Biochemist: The target is a bacterial bacteriocin immunity protein.

Its sequence is: MKKMTKKELIELVKKIKNCEGSEEEIDDMIDILEKNIIYPDISNLIFYDEKTPEEIIDIALAYKAIQL

The starting nanobody binder is: QVQLVESGGGSVQAGGSLRLSCAASGYTFSNKVVGWFRQAPGKEREGVAALITSLGTAYYADSVKGRFTVSLDNAKNTVYLQMNSLKPEDTALYYCAAESGSIFFDSDVEDYFYWGQGTQVTVSA

Co-folded model of the target and the binder:
């Protein structure tokens, strides 16, 4: 399984937020993100909270640090 | 060469307060995720508080919510942990942690951070 860096995950979130691809490609990107990020309902954070991609990944990091 | 130095630990009676400080050299806390962890003897290290410095948003372990507050002083490049209403179960070695430059999210959380040496907090019943 490919390991992803913070920078790569930020770029993935950018593509999702900008709808860069077909519906199937976007769904695949979300699946990849969810496999790398332990955050409940990260799609909700991406689409409804008006956060930047960088902020979204920082929120996920902070969540993982506390929920371990 | 990133160095994090914790201070402010000590012994206090239950119900008391302490404020921990974490000063950084070779590292700037702005626009980072920073946090506090603790480890009691015979237990695993656990996350206590995390601060997203760009947002000012803080997260806390359930066991410390309402009692502990994490904050940043940008001018001093120092992160604080204010600990109020301390309990004997808060006794632990407290570590400052700061987001490292290279993070793989599928790794252990210990790899996400630079770590200080820790400061001891002891709370007597």
């Amino acid at each position: 399984m490919k390991k992803m860096t913070k920078k790569e995950l930020i770029e993935l979130v950018k593509k999702i937020k900008n709808c860069e691809g077909s519906e199937e490609e976007i769904d695949d990107m979300i699946d990849i993100l969810e496999k790398n990020i332990i955050y409940p309902d990260i799609s909700n954070l991406i689409f409804y909270d008006e956060k930047t991609p960088e902020e979204i990944i920082d929120i996920a990091l902070a969540y993982k640090a506390i929920q371990l | 060469q990133v160095q994090l130095v914790e201070s402010g630990g000590g012994s206090v009676q239950a119900g008391g307060s302490l404020r921990l400080s974490c000063a950084a050299s070779g590292y700037t806390f702005s626009n980072k995720v920073v946090g506090w962890f603790r480890q009691a003897p015979g237990k695993e290290r656990e996350g206590v508080a995390a601060l997203i410095t760009s947002l000012g948003t803080a997260y806390y372990a359930d066991s410390v919510k309402g009692r502990f507050t994490v904050s940043l002083d940008n001018a001093k490049n120092t992160v604080y942990l204010q600990m109020n209403s301390l309990k004997p179960e808060d006794t632990a070695l407290y570590y400052c942690a700061a987001e490292s430059g290279s993070i793989f999210f599928d790794s252990d959380v210990e790899d996400y951070f630079y770590w200080g040496q820790g400061t001891q907090v002891t709370v007597s019943a």

Structural biologist: All the structures and binding effects we discuss are computed predictions, not measurements.

Biochemist: Would changing the binder's V to D at position 33, D to P at 106 and Y to F at 112 make it bind any differently?

Structural biologist: Yes, it is predicted to bind far more weakly, with no reliable placement on the target. Binder V33, in CDR1, originally rests against target D58, L61 and A62. Aspartate could be repelled by D58, though the three effects can't be separated. The starting design remains our template.

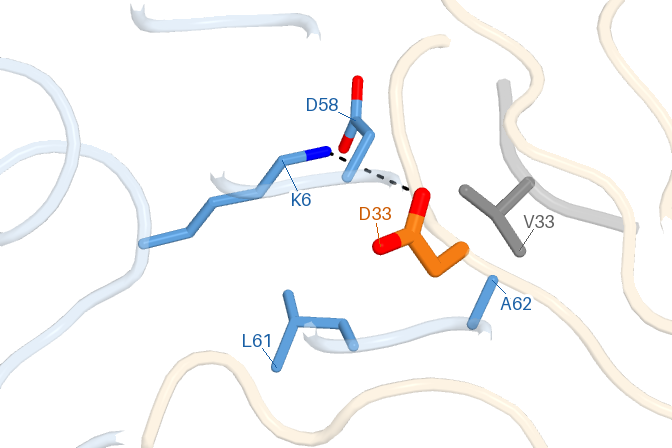
V to D at position 33, with the old side chain gray, the new one orange, and target K6, D58, L61 and A62 blue. Here and below, any dashes link polar atoms that lie close in one sampled model; the text follows the consensus of the predictions, so the two can differ.

Biochemist: Do I to V at position 52, S to R at 54 and L to I at 55 damage the interface?

Structural biologist: No, predicted binding benefits, and this design becomes the template. In CDR2, S54 only grazes target D58, whereas arginine forms a salt bridge with it and lies against target E54 and E55. Matching that acidic patch plausibly outweighs sitting near the target's positive K6. Binder V52 keeps only target D58, while I55 loses target K51 but retains E55 and I59.

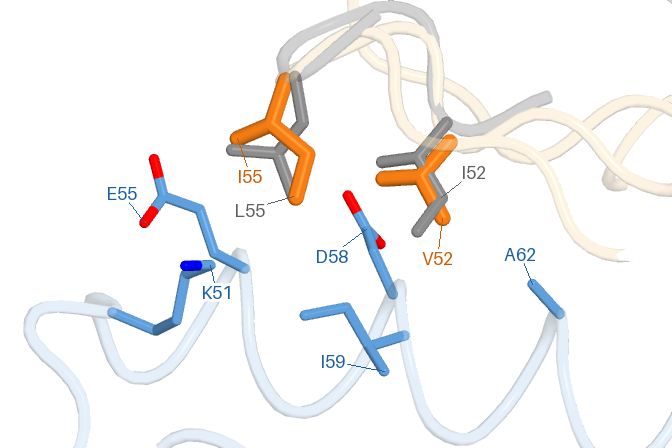
L to I at position 55 and I to V at 52, with target K51, E55, D58, I59 and A62.

Biochemist: Would I to L at position 103, S to T at 107 and Y to F at 112 raise or lower binding?

Structural biologist: Neither; predicted binding is about level, so the template stays. These CDR3 changes remove position 103's backbone hydrogen bond to target K6 and 107's hydrogen bond to target K3. Binder F112 keeps target L61 but loses K64. Those lost contacts appear dispensable here.

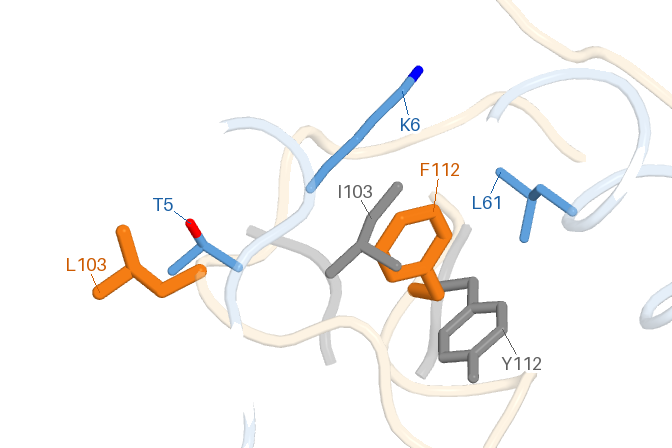
I to L at position 103 and Y to F at 112, with target T5, K6 and L61 and the old binder overlaid on the new pose.

Biochemist: What would you anticipate from S to R at position 100, F to Y at 104 and Y to I at 112?

Structural biologist: A predicted improvement, and all three carry forward. Their own contacts don't explain it: position 100 still has no steady partner, 104 still meets target K3 and T5, and 112 still meets target L61 and K64. However, binder F105 and S107 gain backbone hydrogen bonds to target M4 and K64 respectively, so CDR3 may settle better.

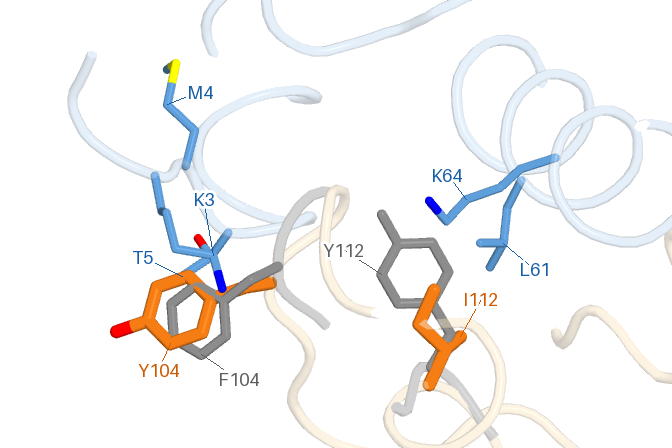
F to Y at position 104 and Y to I at 112, with target K3, M4, T5, L61 and K64.

Biochemist: Are I to H at position 55 and F to W at 113 favourable?

Structural biologist: No, they are predicted to be unfavourable. Histidine keeps target E55 but loses I59, a natural nonpolar partner for isoleucine. In CDR3, tryptophan touches target L61 as well as A65, yet binder S107 loses its backbone bond to target K64. We keep the template.

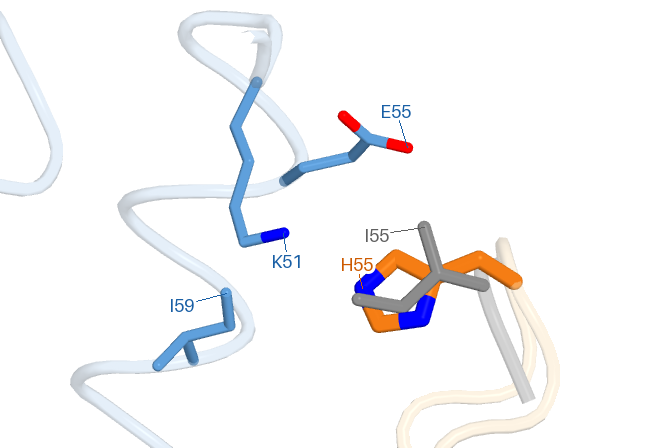
I to H at position 55, with target K51, E55 and I59.

Biochemist: Would V to R at position 52, V to E at 109 and F to H at 113 alter binding?

Structural biologist: Yes, it is expected to be far weaker, and no dependable complex emerges. In the template, these positions touch target D58, K64 (lightly) and A65 respectively. Arginine might seem suited to D58 but could be too bulky at 52. That is conjecture, since all three changes replace nonpolar side chains with polar ones.

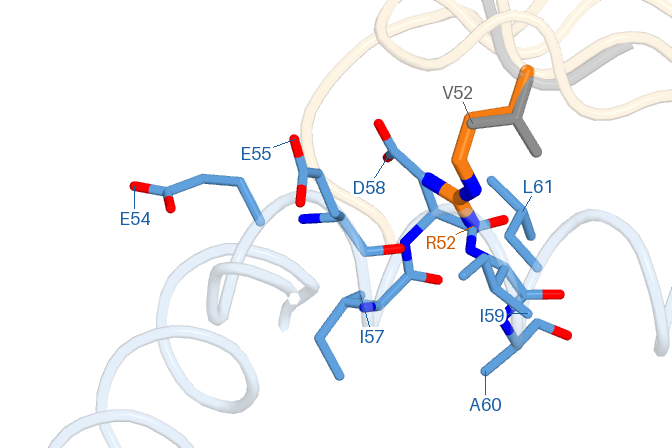
V to R at position 52, overlaid on the earlier pose, with target E54, E55 and I57 through L61.

Biochemist: Do V to N at position 33, A to I at 50 and I to Y at 55 harm the interface?

Structural biologist: Yes, modelled binding suffers greatly. Asparagine hydrogen-bonds to target D58 but loses A62, and tyrosine hydrogen-bonds to target T52 but loses I59. In CDR2, I50 adds target A65 to A62 and I66, while R54 loses target E55. New polar bonds seem poor compensation for the lost nonpolar fit.

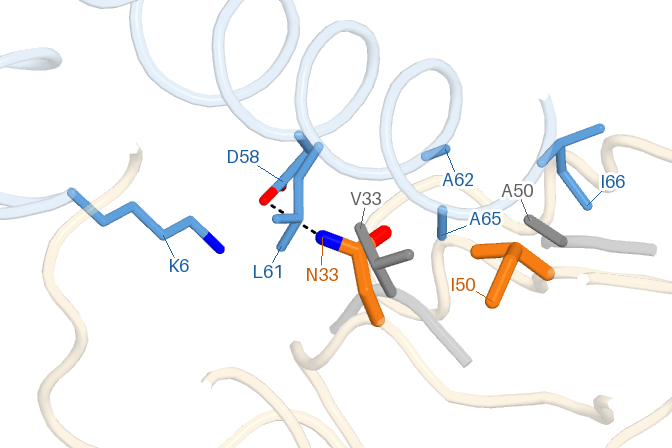
V to N at position 33 and A to I at 50, with target K6, D58, L61, A62, A65 and I66.

Biochemist: Relative to the template, would E to Q at position 99 and Y to H at 104 raise or lower binding?

Structural biologist: Lower it, the predictions say. Binder E99, in CDR3, forms a salt bridge with target K6. Glutamine removes the like charge near target D58 but offers K6 only a hydrogen bond. Histidine keeps target T5 and loses K3, so either change could be responsible.

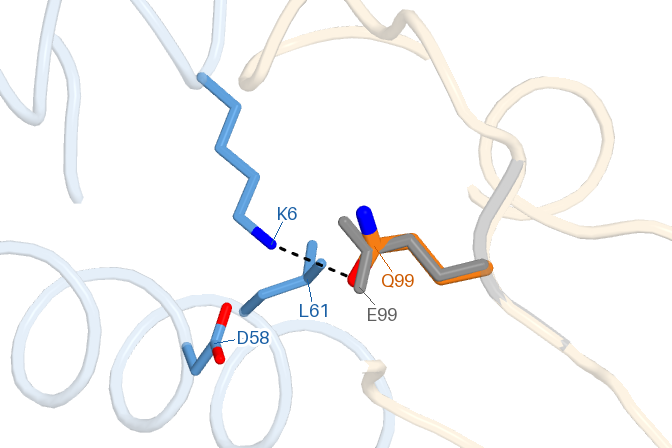
E to Q at position 99, with target K6, D58 and L61.

Biochemist: What do you expect from I to V at position 103 and D to P at 108?

Structural biologist: An improvement in computed binding, making this the template. The contacts don't readily explain it. Valine gives up target L61 and the backbone bond to K6, merely brushing T5 and K6. Neither residue at 108 has a steady target partner, though proline might stiffen CDR3. Elsewhere, binder F113 gains target L61 and binder Y104 loses target T5.

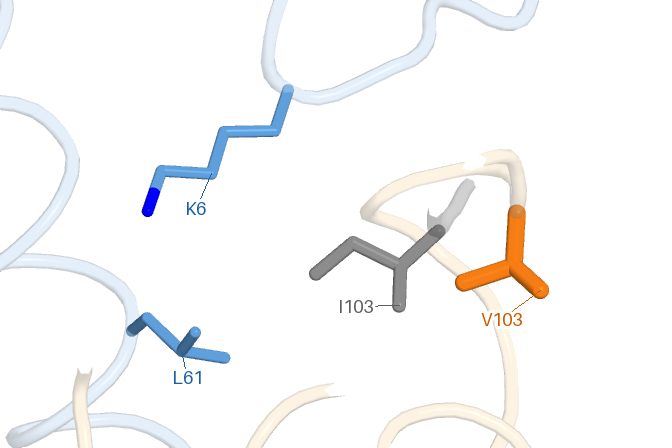
I to V at position 103, with target K6 and L61.

Biochemist: Is it favourable to change F to L at position 105, S to N at 107 and V to I at 109?

Structural biologist: No, the prediction is unfavourable. Binder F105 nestles among target K6, L9, I37, I57, A60 and L61. Leucine loses A60 and the backbone bond to target M4, and may fill this largely hydrophobic site less well. Gains don't compensate, including leucine's backbone bond to target K64, asparagine's bond to target K3 and isoleucine's contacts with target A65 and L68.

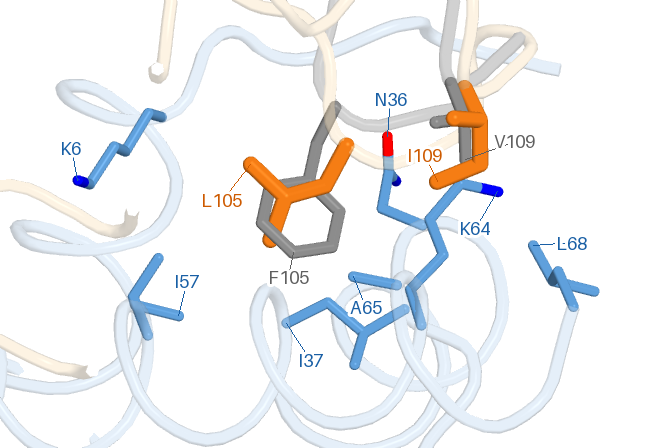
F to L at position 105 and V to I at 109, with target K6, N36, I37, I57, K64, A65 and L68.

Biochemist: Would a design with E to R at position 99, F to Y at 105 and F to I at 113 bind differently?

Structural biologist: Yes, far more weakly by prediction, with no trustworthy pose to inspect. Judging from the template, arginine would face the positive target K6, tyrosine would bring a hydroxyl into a hydrophobic site, and isoleucine would remove the ring beside target L61 and A65. Any could contribute.

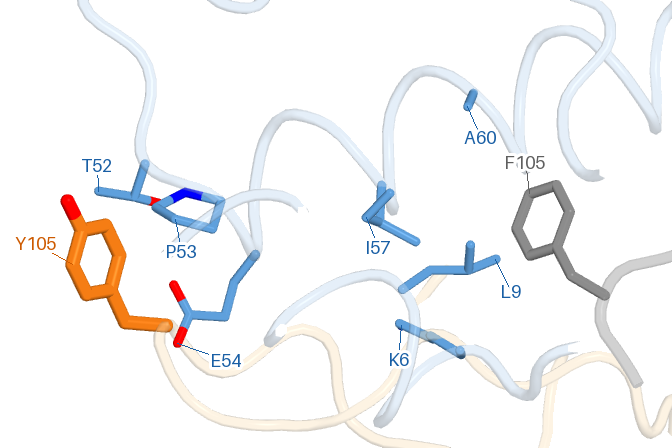
F to Y at position 105, overlaid on the earlier pose, with target residues including K6, L9, I57 and A60.

Biochemist: Do R to Y at position 54, V to I at 103 and Y to G at 104 damage the interface?

Structural biologist: Yes, predicted binding suffers badly. Tyrosine at 54 hydrogen-bonds to target D58 and the E54 backbone but cannot form the salt bridge. Glycine removes the ring lying against target K3 and M4 and may loosen the loop. Position 103 stays in only faint contact, so I suspect the other two.

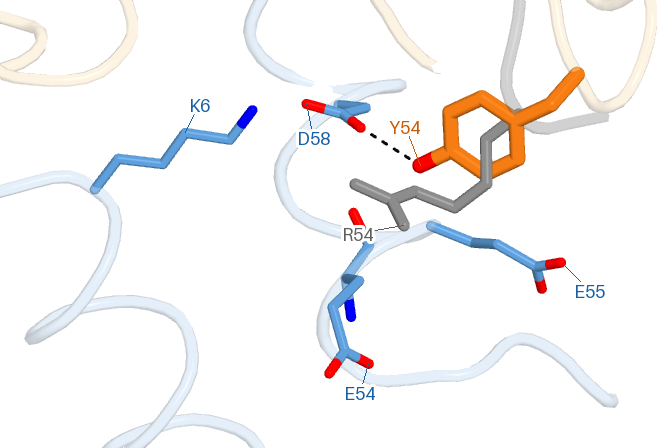
R to Y at position 54, with target K6, E54, E55 and D58.

Biochemist: Would I to V at position 55, S to D at 107 and I to W at 112 raise or lower binding?

Structural biologist: Lower it sharply, as modelled. Aspartate trades the backbone bond to target K64 for a salt bridge with K3, and valine falls short of target I59. Tryptophan keeps target L61 and K64, but its bulk may shift its neighbours: binder F37 loses target A65, binder E99 loses target L61, and binder F105's backbone bond moves from target M4 to K64.

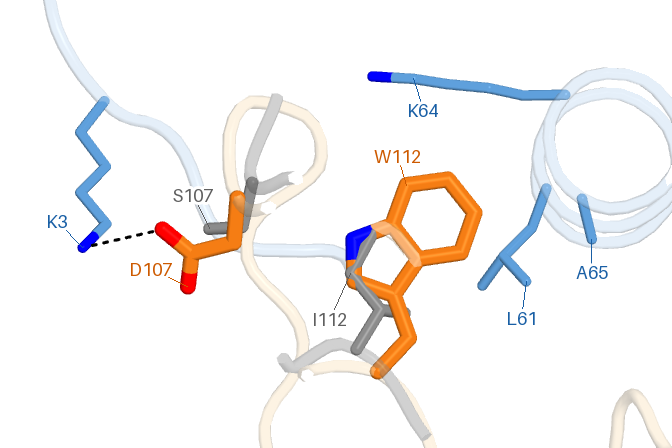
I to W at position 112 and S to D at 107, with target K3, L61, K64 and A65.

Biochemist: What would you anticipate from V to R at position 33, R to Y at 54 and F to M at 113?

Structural biologist: A steep predicted decline, without a credible bound arrangement. Arginine may not fit where valine meets the target helix, even with acidic D58 nearby. The design also removes position 54's charge and position 113's ring, so blame can't be assigned.

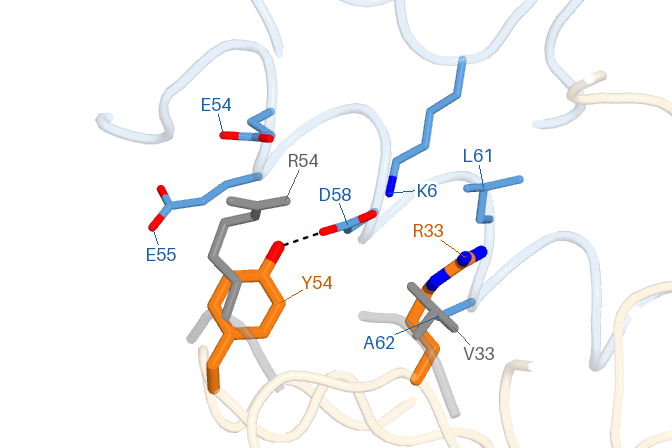
V to R at position 33 and R to Y at 54, with target K6, E54, E55, D58, L61 and A62.

Biochemist: Are V to E at position 33, Y to L at 104 and I to L at 112 favourable changes?

Structural biologist: No, they are predicted to be strongly unfavourable. Both leucines keep their predecessors' partners, but glutamate puts negative charge beside target D58, making it the likeliest cause. Binder R54 also loses target E55, and a new salt bridge from binder D106 to target K3 doesn't rescue the design.

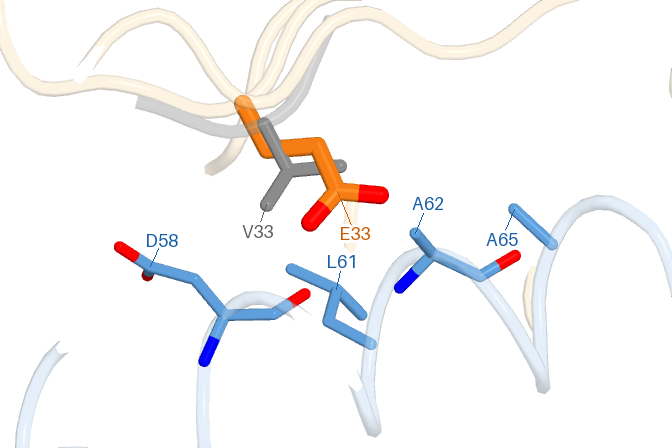
V to E at position 33, with target D58, L61, A62 and A65.

Biochemist: Would V to L at position 52, I to A at 55 and S to I at 107 affect binding?

Structural biologist: Yes, computed binding weakens. Alanine loses target I59, and although leucine picks it up, that may not replace the contact from 55. Binder R54 loses target E55 too. Position 107 keeps its backbone bond to target K64, which needs no serine hydroxyl.

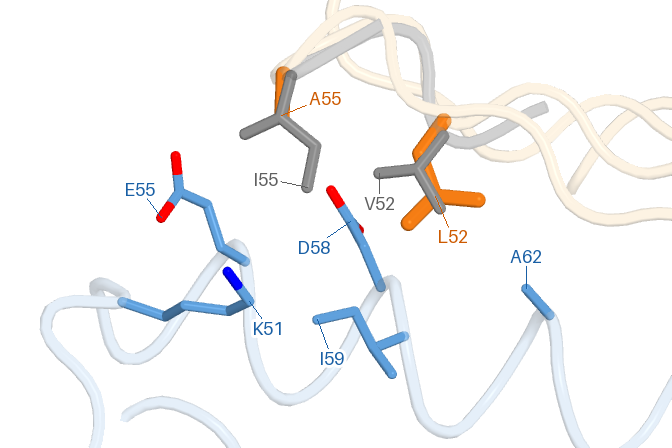
V to L at position 52 and I to A at 55, with target K51, E55, D58, I59 and A62.

Biochemist: Do V to I at position 103 and Y to I at 104 hurt the interface?

Structural biologist: No, binding is predicted to hold, and the template stays. Binder I103 regains target L61 and the backbone bond to K6, while I104 keeps target K3 but loses M4. Binder V109 and F113 lose target K64 and L61 respectively. Gains and losses may cancel, and a ring at 104 seems optional.

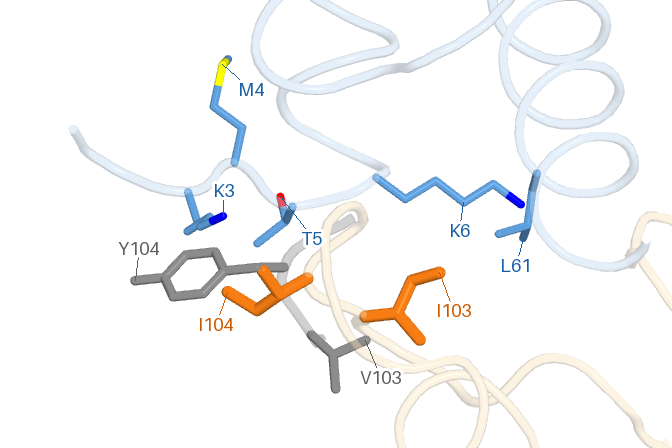
Y to I at position 104 and V to I at 103, with target K3, M4, T5, K6 and L61.

Biochemist: Which design is best overall?

Structural biologist: The current template, carrying V52, R54, I55, R100, V103, Y104, P108 and I112. It is predicted to bind far better than the start, with a confidently modelled interface.

Its sequence is: QVQLVESGGGSVQAGGSLRLSCAASGYTFSNKVVGWFRQAPGKEREGVAALVTRIGTAYYADSVKGRFTVSLDNAKNTVYLQMNSLKPEDTALYYCAAERGSVYFDSPVEDIFYWGQGTQVTVSA

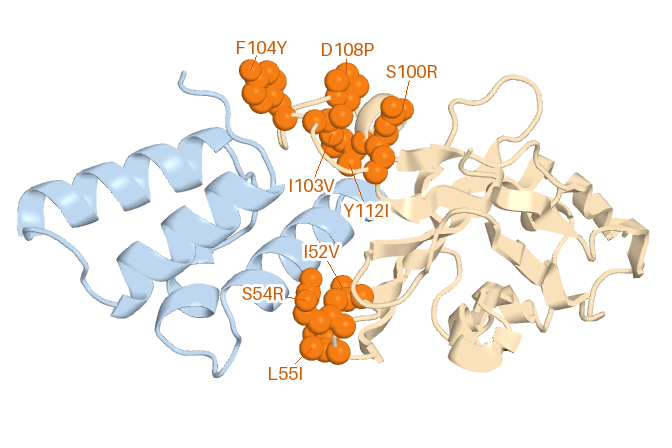
The whole final complex, with the target pale blue, the binder pale orange and side chains that differ from the start as orange spheres.

Biochemist: What does this target want from a binder?

Structural biologist: The predictions favour nonpolar contact along the target's helix, flanked by complementary charges. In the binder, that means compact V33 against target L61 and A62, F105 in the hydrophobic site around target L9, I37 and I57, and I55 reaching target I59. Binder I112 and F113 cover target L61, K64 and A65. Positive R54 pairs with target D58, and negative E99 with target K6. Positions 103 and 104 accept some hydrophobic variety.

Because the changes come in groups, individual preferences are inferences. Still, the predictions argue against polar or charged residues at 33, replacing F105, losing position 55's reach to target I59, or trading either salt bridge for hydrogen bonds.